Engineer: The target is a glycosyltransferase family 25 protein from Acinetobacter bereziniae.

Target sequence: MNFVISLASAKERRLHIVNEFQAQNIEFIFFDAIQPEQISSMEEKYGISLINSGLTAGEKACFFSHVEIWNIAVSKEMKYIAIFEDDVFFS

Starting binder: QSEPPMSFDENGNATISDVDFLRALREVTKGGLVVKADPDLPPWINYMSAVLAKLEQDPDADEELIRKIRQALEQAGVDVEEVLRRYQ

Predicted structure:
Amino acid sequence: MNFVISLASAKERRLHIVNEFQAQNIEFIFFDAIQPEQISSMEEKYGISLINSGLTAGEKACFFSHVEIWNIAVSKEMKYIAIFEDDVFFS
Amino acid sequence: QSEPPMSFDENGNATISDVDFLRALREVTKGGLVVKADPDLPPWINYMSAVLAKLEQDPDADEELIRKIRQALEQAGVDVEEVLRRYQ
Repeated sequence: MNFVISLASAKERRLHIVNEFQAQNIEFIFFDAIQPEQISSMEEKYGISLINSGLTAGEKACFFSHVEIWNIAVSKEMKYIAIFEDDVFFS
Repeated sequence: QSEPPMSFDENGNATISDVDFLRALREVTKGGLVVKADPDLPPWINYMSAVLAKLEQDPDADEELIRKIRQALEQAGVDVEEVLRRYQ
């Protein structure tokens, strides 16, 4: 399964991604990017702290987006995943 | 290397404070990963294991990153050789 990490509010960027993947006949799903205000709850959920890591809030949120996708892949017994990042946090 | 990329508290909670390690993990996963998870392990450990398996197959991989991931998994109680066998 292909996952695209993207902000749910990034409508124009999501339309572009849909058009690109449909044109290539690539099946995918959007993953709503973890937002900075969720970082503390993600740290508690997974028992992992990124304090003093030197990462920005956006980078910490991106890390937890990857971890959440792995939680999905394990739970659904997926054999292969590909994670695509939307540059929404950096644009 | 004397300092590990992560540490654990009395409750088994991990702290990862090495920015270069975390950024490097993220870059490796952008190219897709095989999922051969151990359901008894936390998802973030399974994530690091998949990254390690990908790096072990790349002759140009960053050896320092491989060493750091191996050290982190060993600290978490993971049998690294067993994990790598799943990805063969």

Analyst: Every structure and every effect on binding here is computed by a model, not measured.

Engineer: Is binding better after L33V and A37W?

Analyst: No, it's predicted to be worse. The parent's L33 rests on the target's W70, and its A37 on V74. The mutant has no reliable pose, so crowding by tryptophan is only a guess.

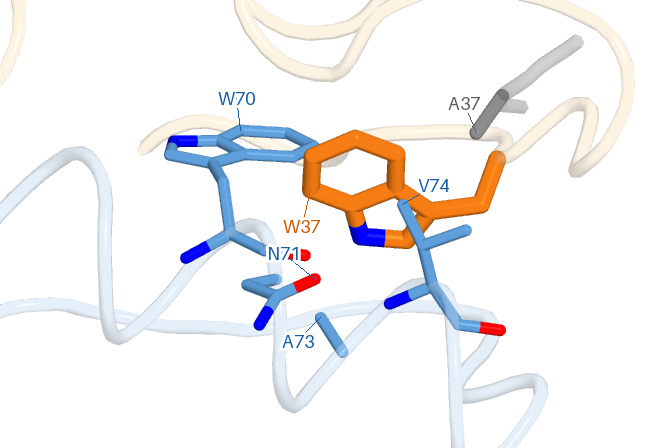
A37W overlaid on the parent's pose near target W70 and V74, with the old side chain gray, the new orange and target residues blue. Here and below, any dashes link polar atoms that lie close in one sampled model; the description keeps to bonds found in a majority of the models.

Engineer: Do K30R and V35I leave binding unchanged?

Analyst: No, predicted binding goes down. Binder K30 forms a salt bridge with target E85, while V35 nestles among target W70, A73, K79, Y80 and I81. Both substitutions are conservative, yet the model cannot place this mutant confidently.

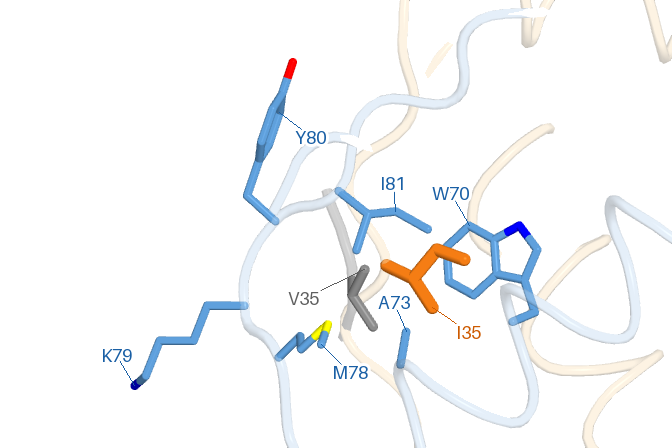
V35I overlaid on the parent's pose among target W70, Y80 and I81.

Engineer: Can I order S17Y with R26A without worrying about losing binding?

Analyst: No, binding is expected to drop. Binder S17 only grazes the target, but R26, in the first helix, contacts target C62 and pairs with E85. Alanine cannot make that salt bridge, though with no dependable pose the cause stays open.

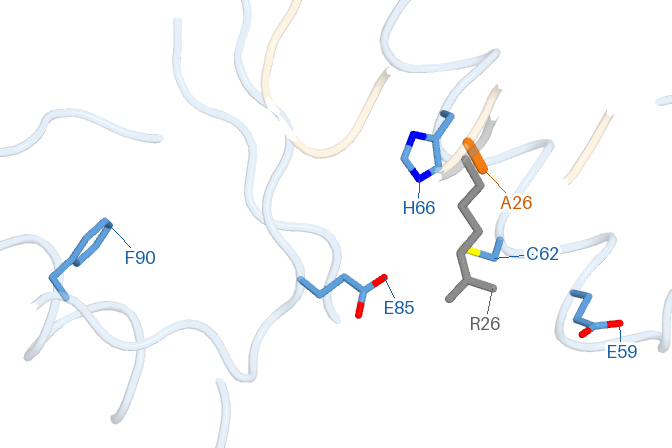
R26A with target C62 and E85.

Engineer: Can the N13K, I69L mutant out-bind the parent sequence?

Analyst: Yes, by a wide predicted margin, so it becomes the parent. Binder position 13, on a strand, still touches target G47, and 69, in the third helix, still has no steady target contact. Binder V35 gains target M78 and N46 gains V74, while V19 loses L55. These shifts don't readily explain the gain or show which substitution delivers it.

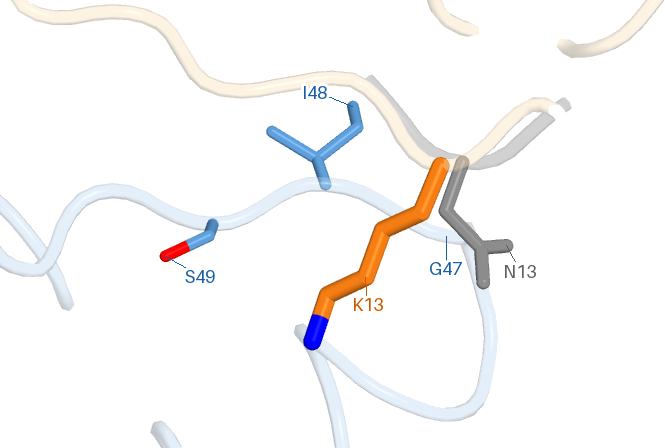
N13K beside target G47, I48 and S49.

Engineer: How does L33V with Y47T stack up against the parent?

Analyst: Far behind in the predictions. Binder V33 keeps leucine's contact with target W70 and the backbone hydrogen bond to I81. In the second helix, Y47 spans target H66, V67 and W70, whereas threonine reaches only W70. Losing the ring plausibly costs packing.

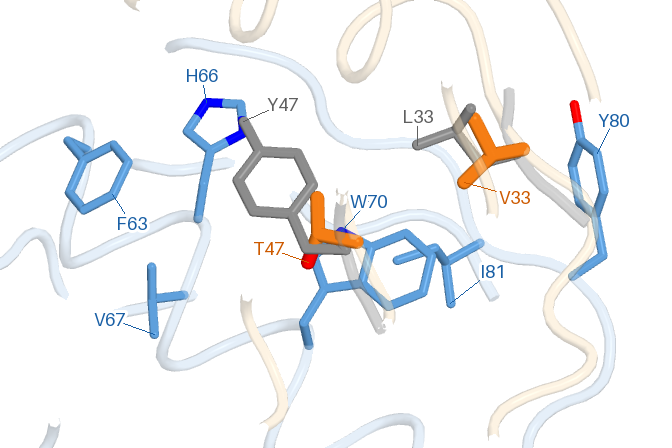
L33V and Y47T with target H66, V67, W70 and I81.

Engineer: What happens to binding if we go with A14Y and Y47I?

Analyst: Predicted binding gets much weaker, and no trustworthy pose emerges. Binder A14 bonds backbone to backbone with target G47 and S49, where tyrosine may not fit. The aromatic ring at binder position 47 also disappears again.

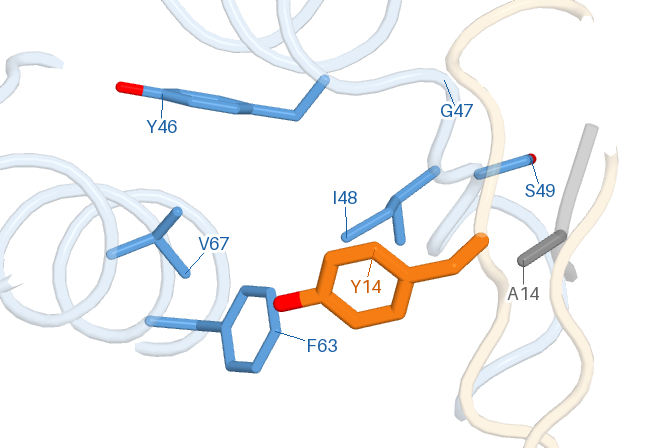
A14Y overlaid on the parent's pose near target G47, I48 and S49.

Engineer: Is binding better after R26S and Y47W?

Analyst: Not better; it's predicted to be unchanged, so the parent stays. Binder S26 gives up target C62 and holds E85 by a hydrogen bond instead of a salt bridge. Binder W47 keeps tyrosine's partners and adds target F63. A large aromatic seems to suit this patch, although a gain could be masking a loss.

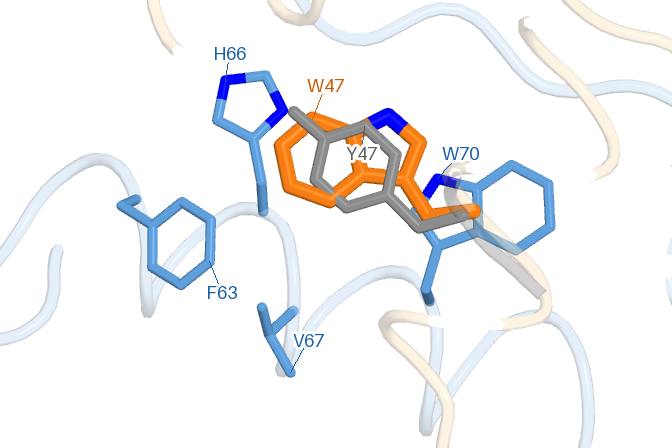
Y47W against target F63, H66, V67 and W70.

Engineer: Do L25F and G32V leave binding unchanged?

Analyst: No, modelled binding goes down. Binder position 25 only brushes target F63 either way, and strand position 32 still skims I81 and A82. The added bulk buys no firm packing, and binder T29, V35 and N46 lose target H66, M78 and V74, respectively.

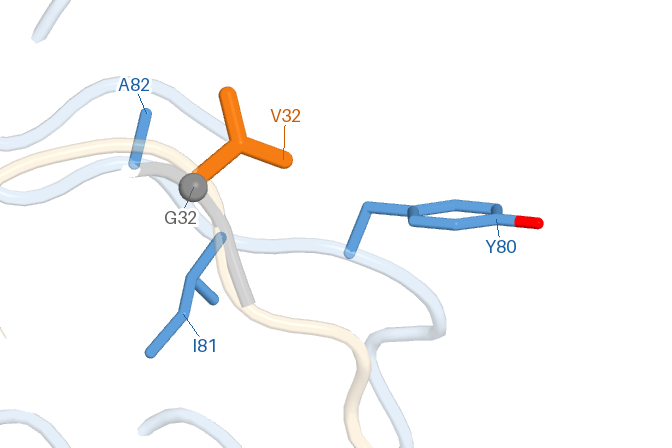
G32V beside target Y80, I81 and A82.

Engineer: Can I order L22E with T29I without risking binding?

Analyst: No, expect a steep drop. In the parent's first helix, L22 lies against target L55 and F63, and T29 against H66. A charge on that greasy patch is probably costly, but the mutant's pose is too uncertain to confirm it.

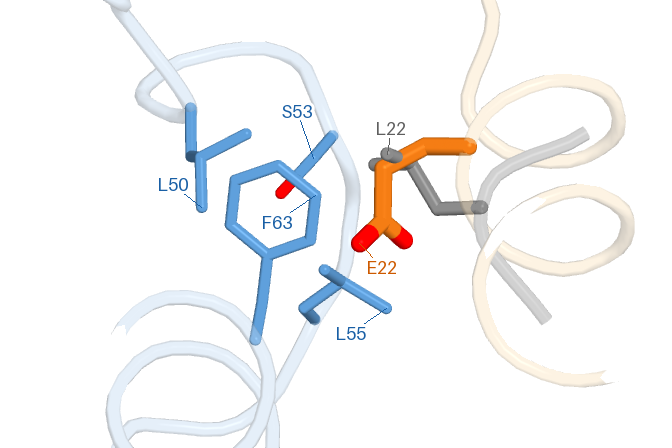
L22E near target L50, L55 and F63.

Engineer: Can the D18E, R23Y mutant out-bind the parent?

Analyst: No, it's predicted to fall far short, without a convincing pose. Binder D18 hardly meets target S53, whereas R23 forms a salt bridge with target E59. Tyrosine cannot supply that charge, making it the likelier culprit.

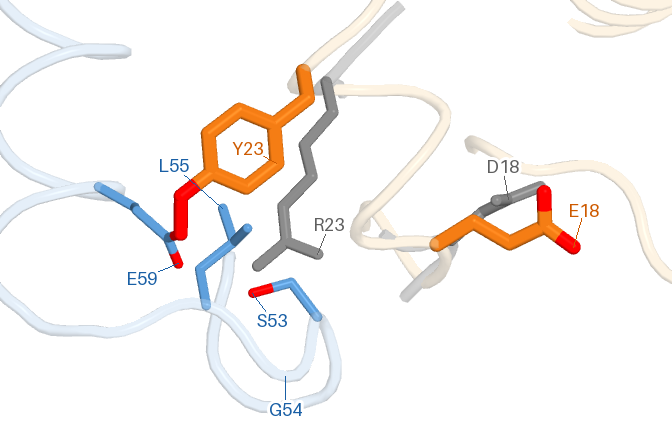
R23Y and D18E with target S53 and E59.

Engineer: How does V34I with N46D compare with the parent?

Analyst: Behind it on predicted binding. Binder position 34 keeps its contact with target Y80. Binder N46 touches target W70 and V74, but aspartate retains only W70, perhaps because a charge sits poorly beside these nonpolar side chains.

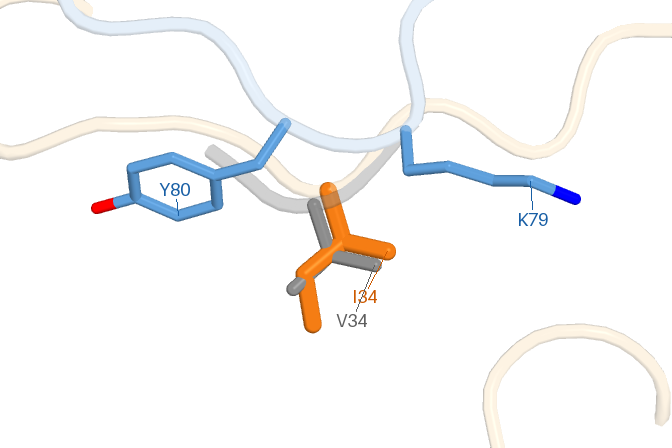
V34I beside target K79 and Y80.

Engineer: What happens if we go with L25V and R26M?

Analyst: Modelled binding gets weaker. Binder V25 loses leucine's faint touch on target F63. Binder M26 lies against target C62, F63 and H66 but abandons E85. Since serine kept a bond to E85 and that mutant held level, a polar link there may matter more than extra packing.

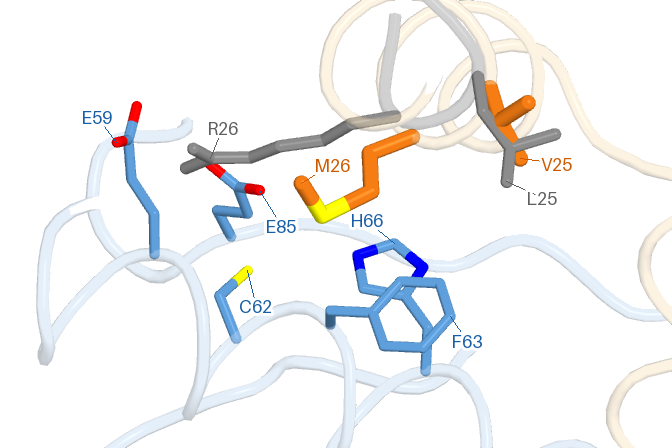
R26M and L25V with target C62, F63, H66 and E85.

Engineer: Is binding better after S17T and V35L?

Analyst: No, it's computed to be much worse. Binder loop position 17 still touches target N52. Binder L35 keeps the backbone bond to target K79 but trades Y80 for A73. With isoleucine also in a losing mutant, this site may be sized for valine.

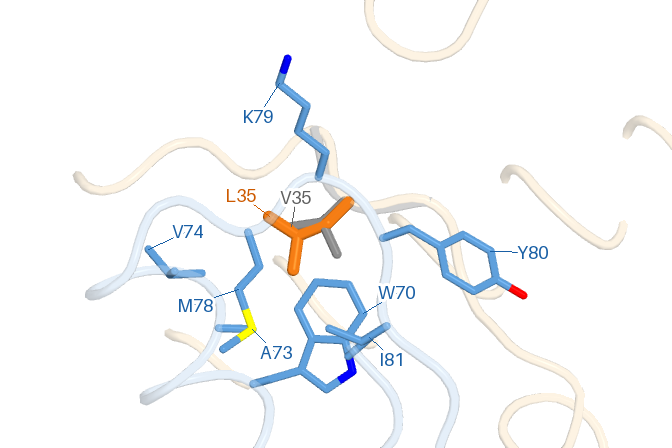
V35L among target W70, A73, K79 and Y80.

Engineer: Do A37D and P43L leave binding unchanged?

Analyst: No, predicted binding falls sharply. Binder D37 still meets target V74, now setting a charge against a nonpolar group. Binder L43 keeps proline's partners, target Y46, W70 and N71, and adds V74, but binder V35 and W44 lose contacts. Proline's rigidity may help seat the second helix.

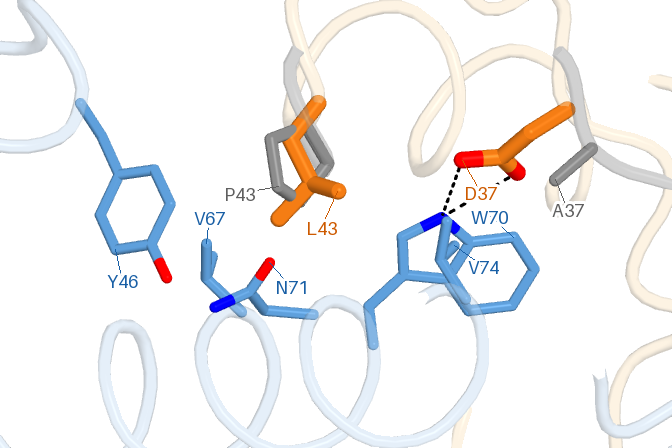
P43L and A37D with target Y46, W70, N71 and V74.

Engineer: Can I order S17N with T29A without losing binding?

Analyst: Yes, binding is predicted to improve, and this becomes the parent. Binder N17 still touches target N52, while A29 eases off target H66. Binder G31 gains a backbone hydrogen bond to target I83, and V19 regains L55. The smaller alanine may let the neighboring loop settle closer, though neither substitution appears alone.

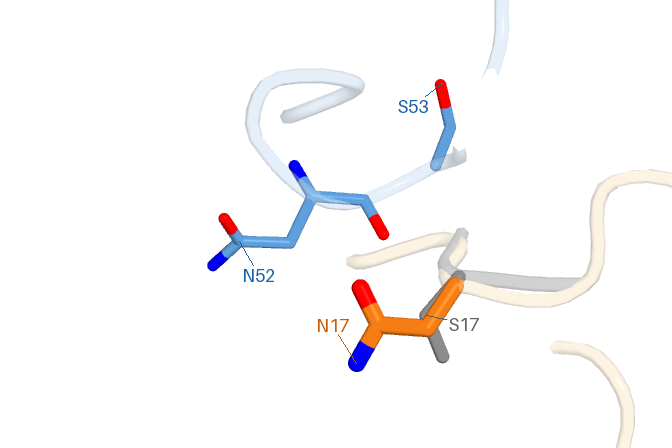
S17N beside target N52 and S53.

Engineer: Can the I16M, A50I mutant out-bind this parent?

Analyst: No, it falls well short in the model. Binder M16 keeps target I48 and L50 and adds a backbone bond to S53. Binder position 50 stays on target W70, while N46 loses V74. Crowding is possible, but the contacts don't explain so large a drop.

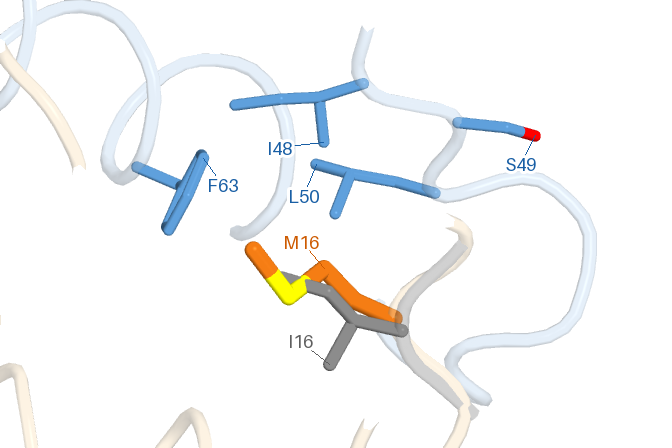
I16M with target I48, S49 and L50.

Engineer: How does K30I with G32K stack up?

Analyst: Roughly level in the predictions, so it isn't kept. Binder I30 touches target E85 without lysine's salt bridge, and K32, like glycine, makes only glancing contact with target I81 and A82. That bridge looks dispensable, at least in this pairing.

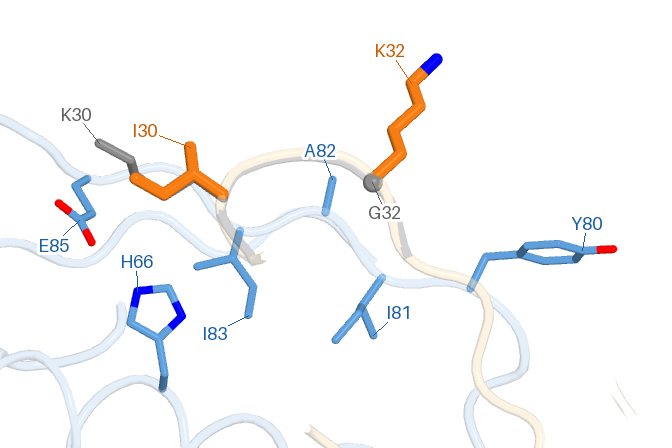
K30I and G32K with target I81, A82 and E85.

Engineer: What happens with L22G and P43H?

Analyst: Predicted binding gets far weaker. Binder G22 loses target F63 and scarcely reaches L55. Binder H43 keeps target Y46 but loses W70 and N71, and nearby W44, N46 and Y47 shed contacts too. Both helices lose nonpolar packing, so either substitution could be responsible.

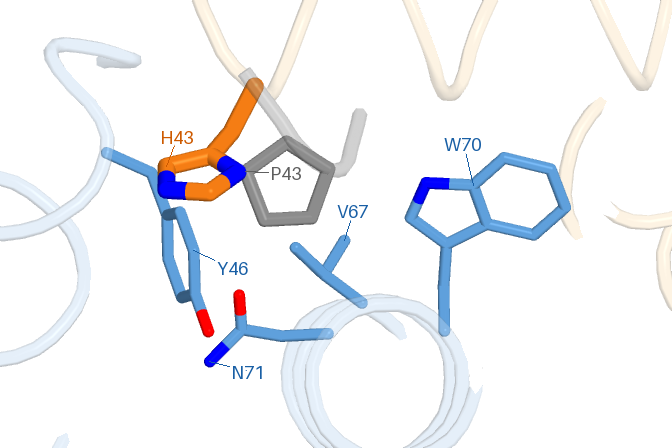
P43H with target Y46, W70 and N71.

Engineer: Is binding better after V34I and W44Y?

Analyst: Not better; the prediction is about the same, and the parent stays. Binder position 34 remains peripheral, and Y44 covers target I48 and V67 as tryptophan does. V34I seeming harmless here points toward N46D in the earlier loss, although the parents differ.

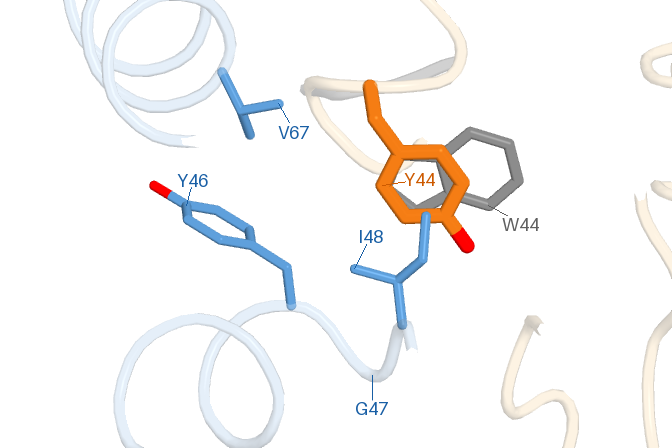
W44Y against target I48 and V67.

Engineer: Which design comes out best?

Analyst: The one carrying N13K, S17N, T29A and I69L, with a confidently modelled interface and predicted binding far above the start.

Final binder: QSEPPMSFDENGKATINDVDFLRALREVAKGGLVVKADPDLPPWINYMSAVLAKLEQDPDADEELIRKLRQALEQAGVDVEEVLRRYQ

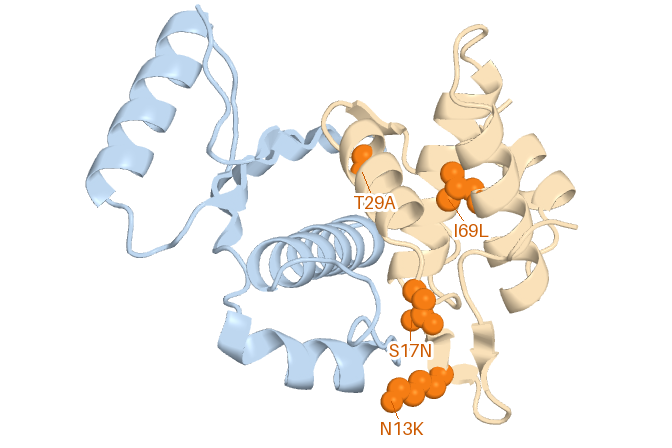
The final complex, with the target pale blue, the binder pale orange and side chains that differ from the start as orange spheres.

Engineer: What does this target want from a binder?

Analyst: The predictions favor backbone pairing on either side of a nonpolar patch: binder A14, I16 and V19 with target G47, S49 and S53, and binder G31, L33 and V35 with target I83, I81 and K79. To cover the patch, they favor binder leucine at 22 against target L55 and F63, valine at 35, proline at 43, and aromatics at 44 and 47 against target I48, H66, V67 and W70. At the rim, they favor binder R23 facing target E59 and a polar partner for target E85 at binder 26.

Since the substitutions come in pairs, blame is tentative. Still, the predictions argue against acidic residues at binder 22, 37 and 46, extra bulk at 14, 29, 35, 37 and 50, and losing the leucine at 22, the proline at 43 or the ring at 47.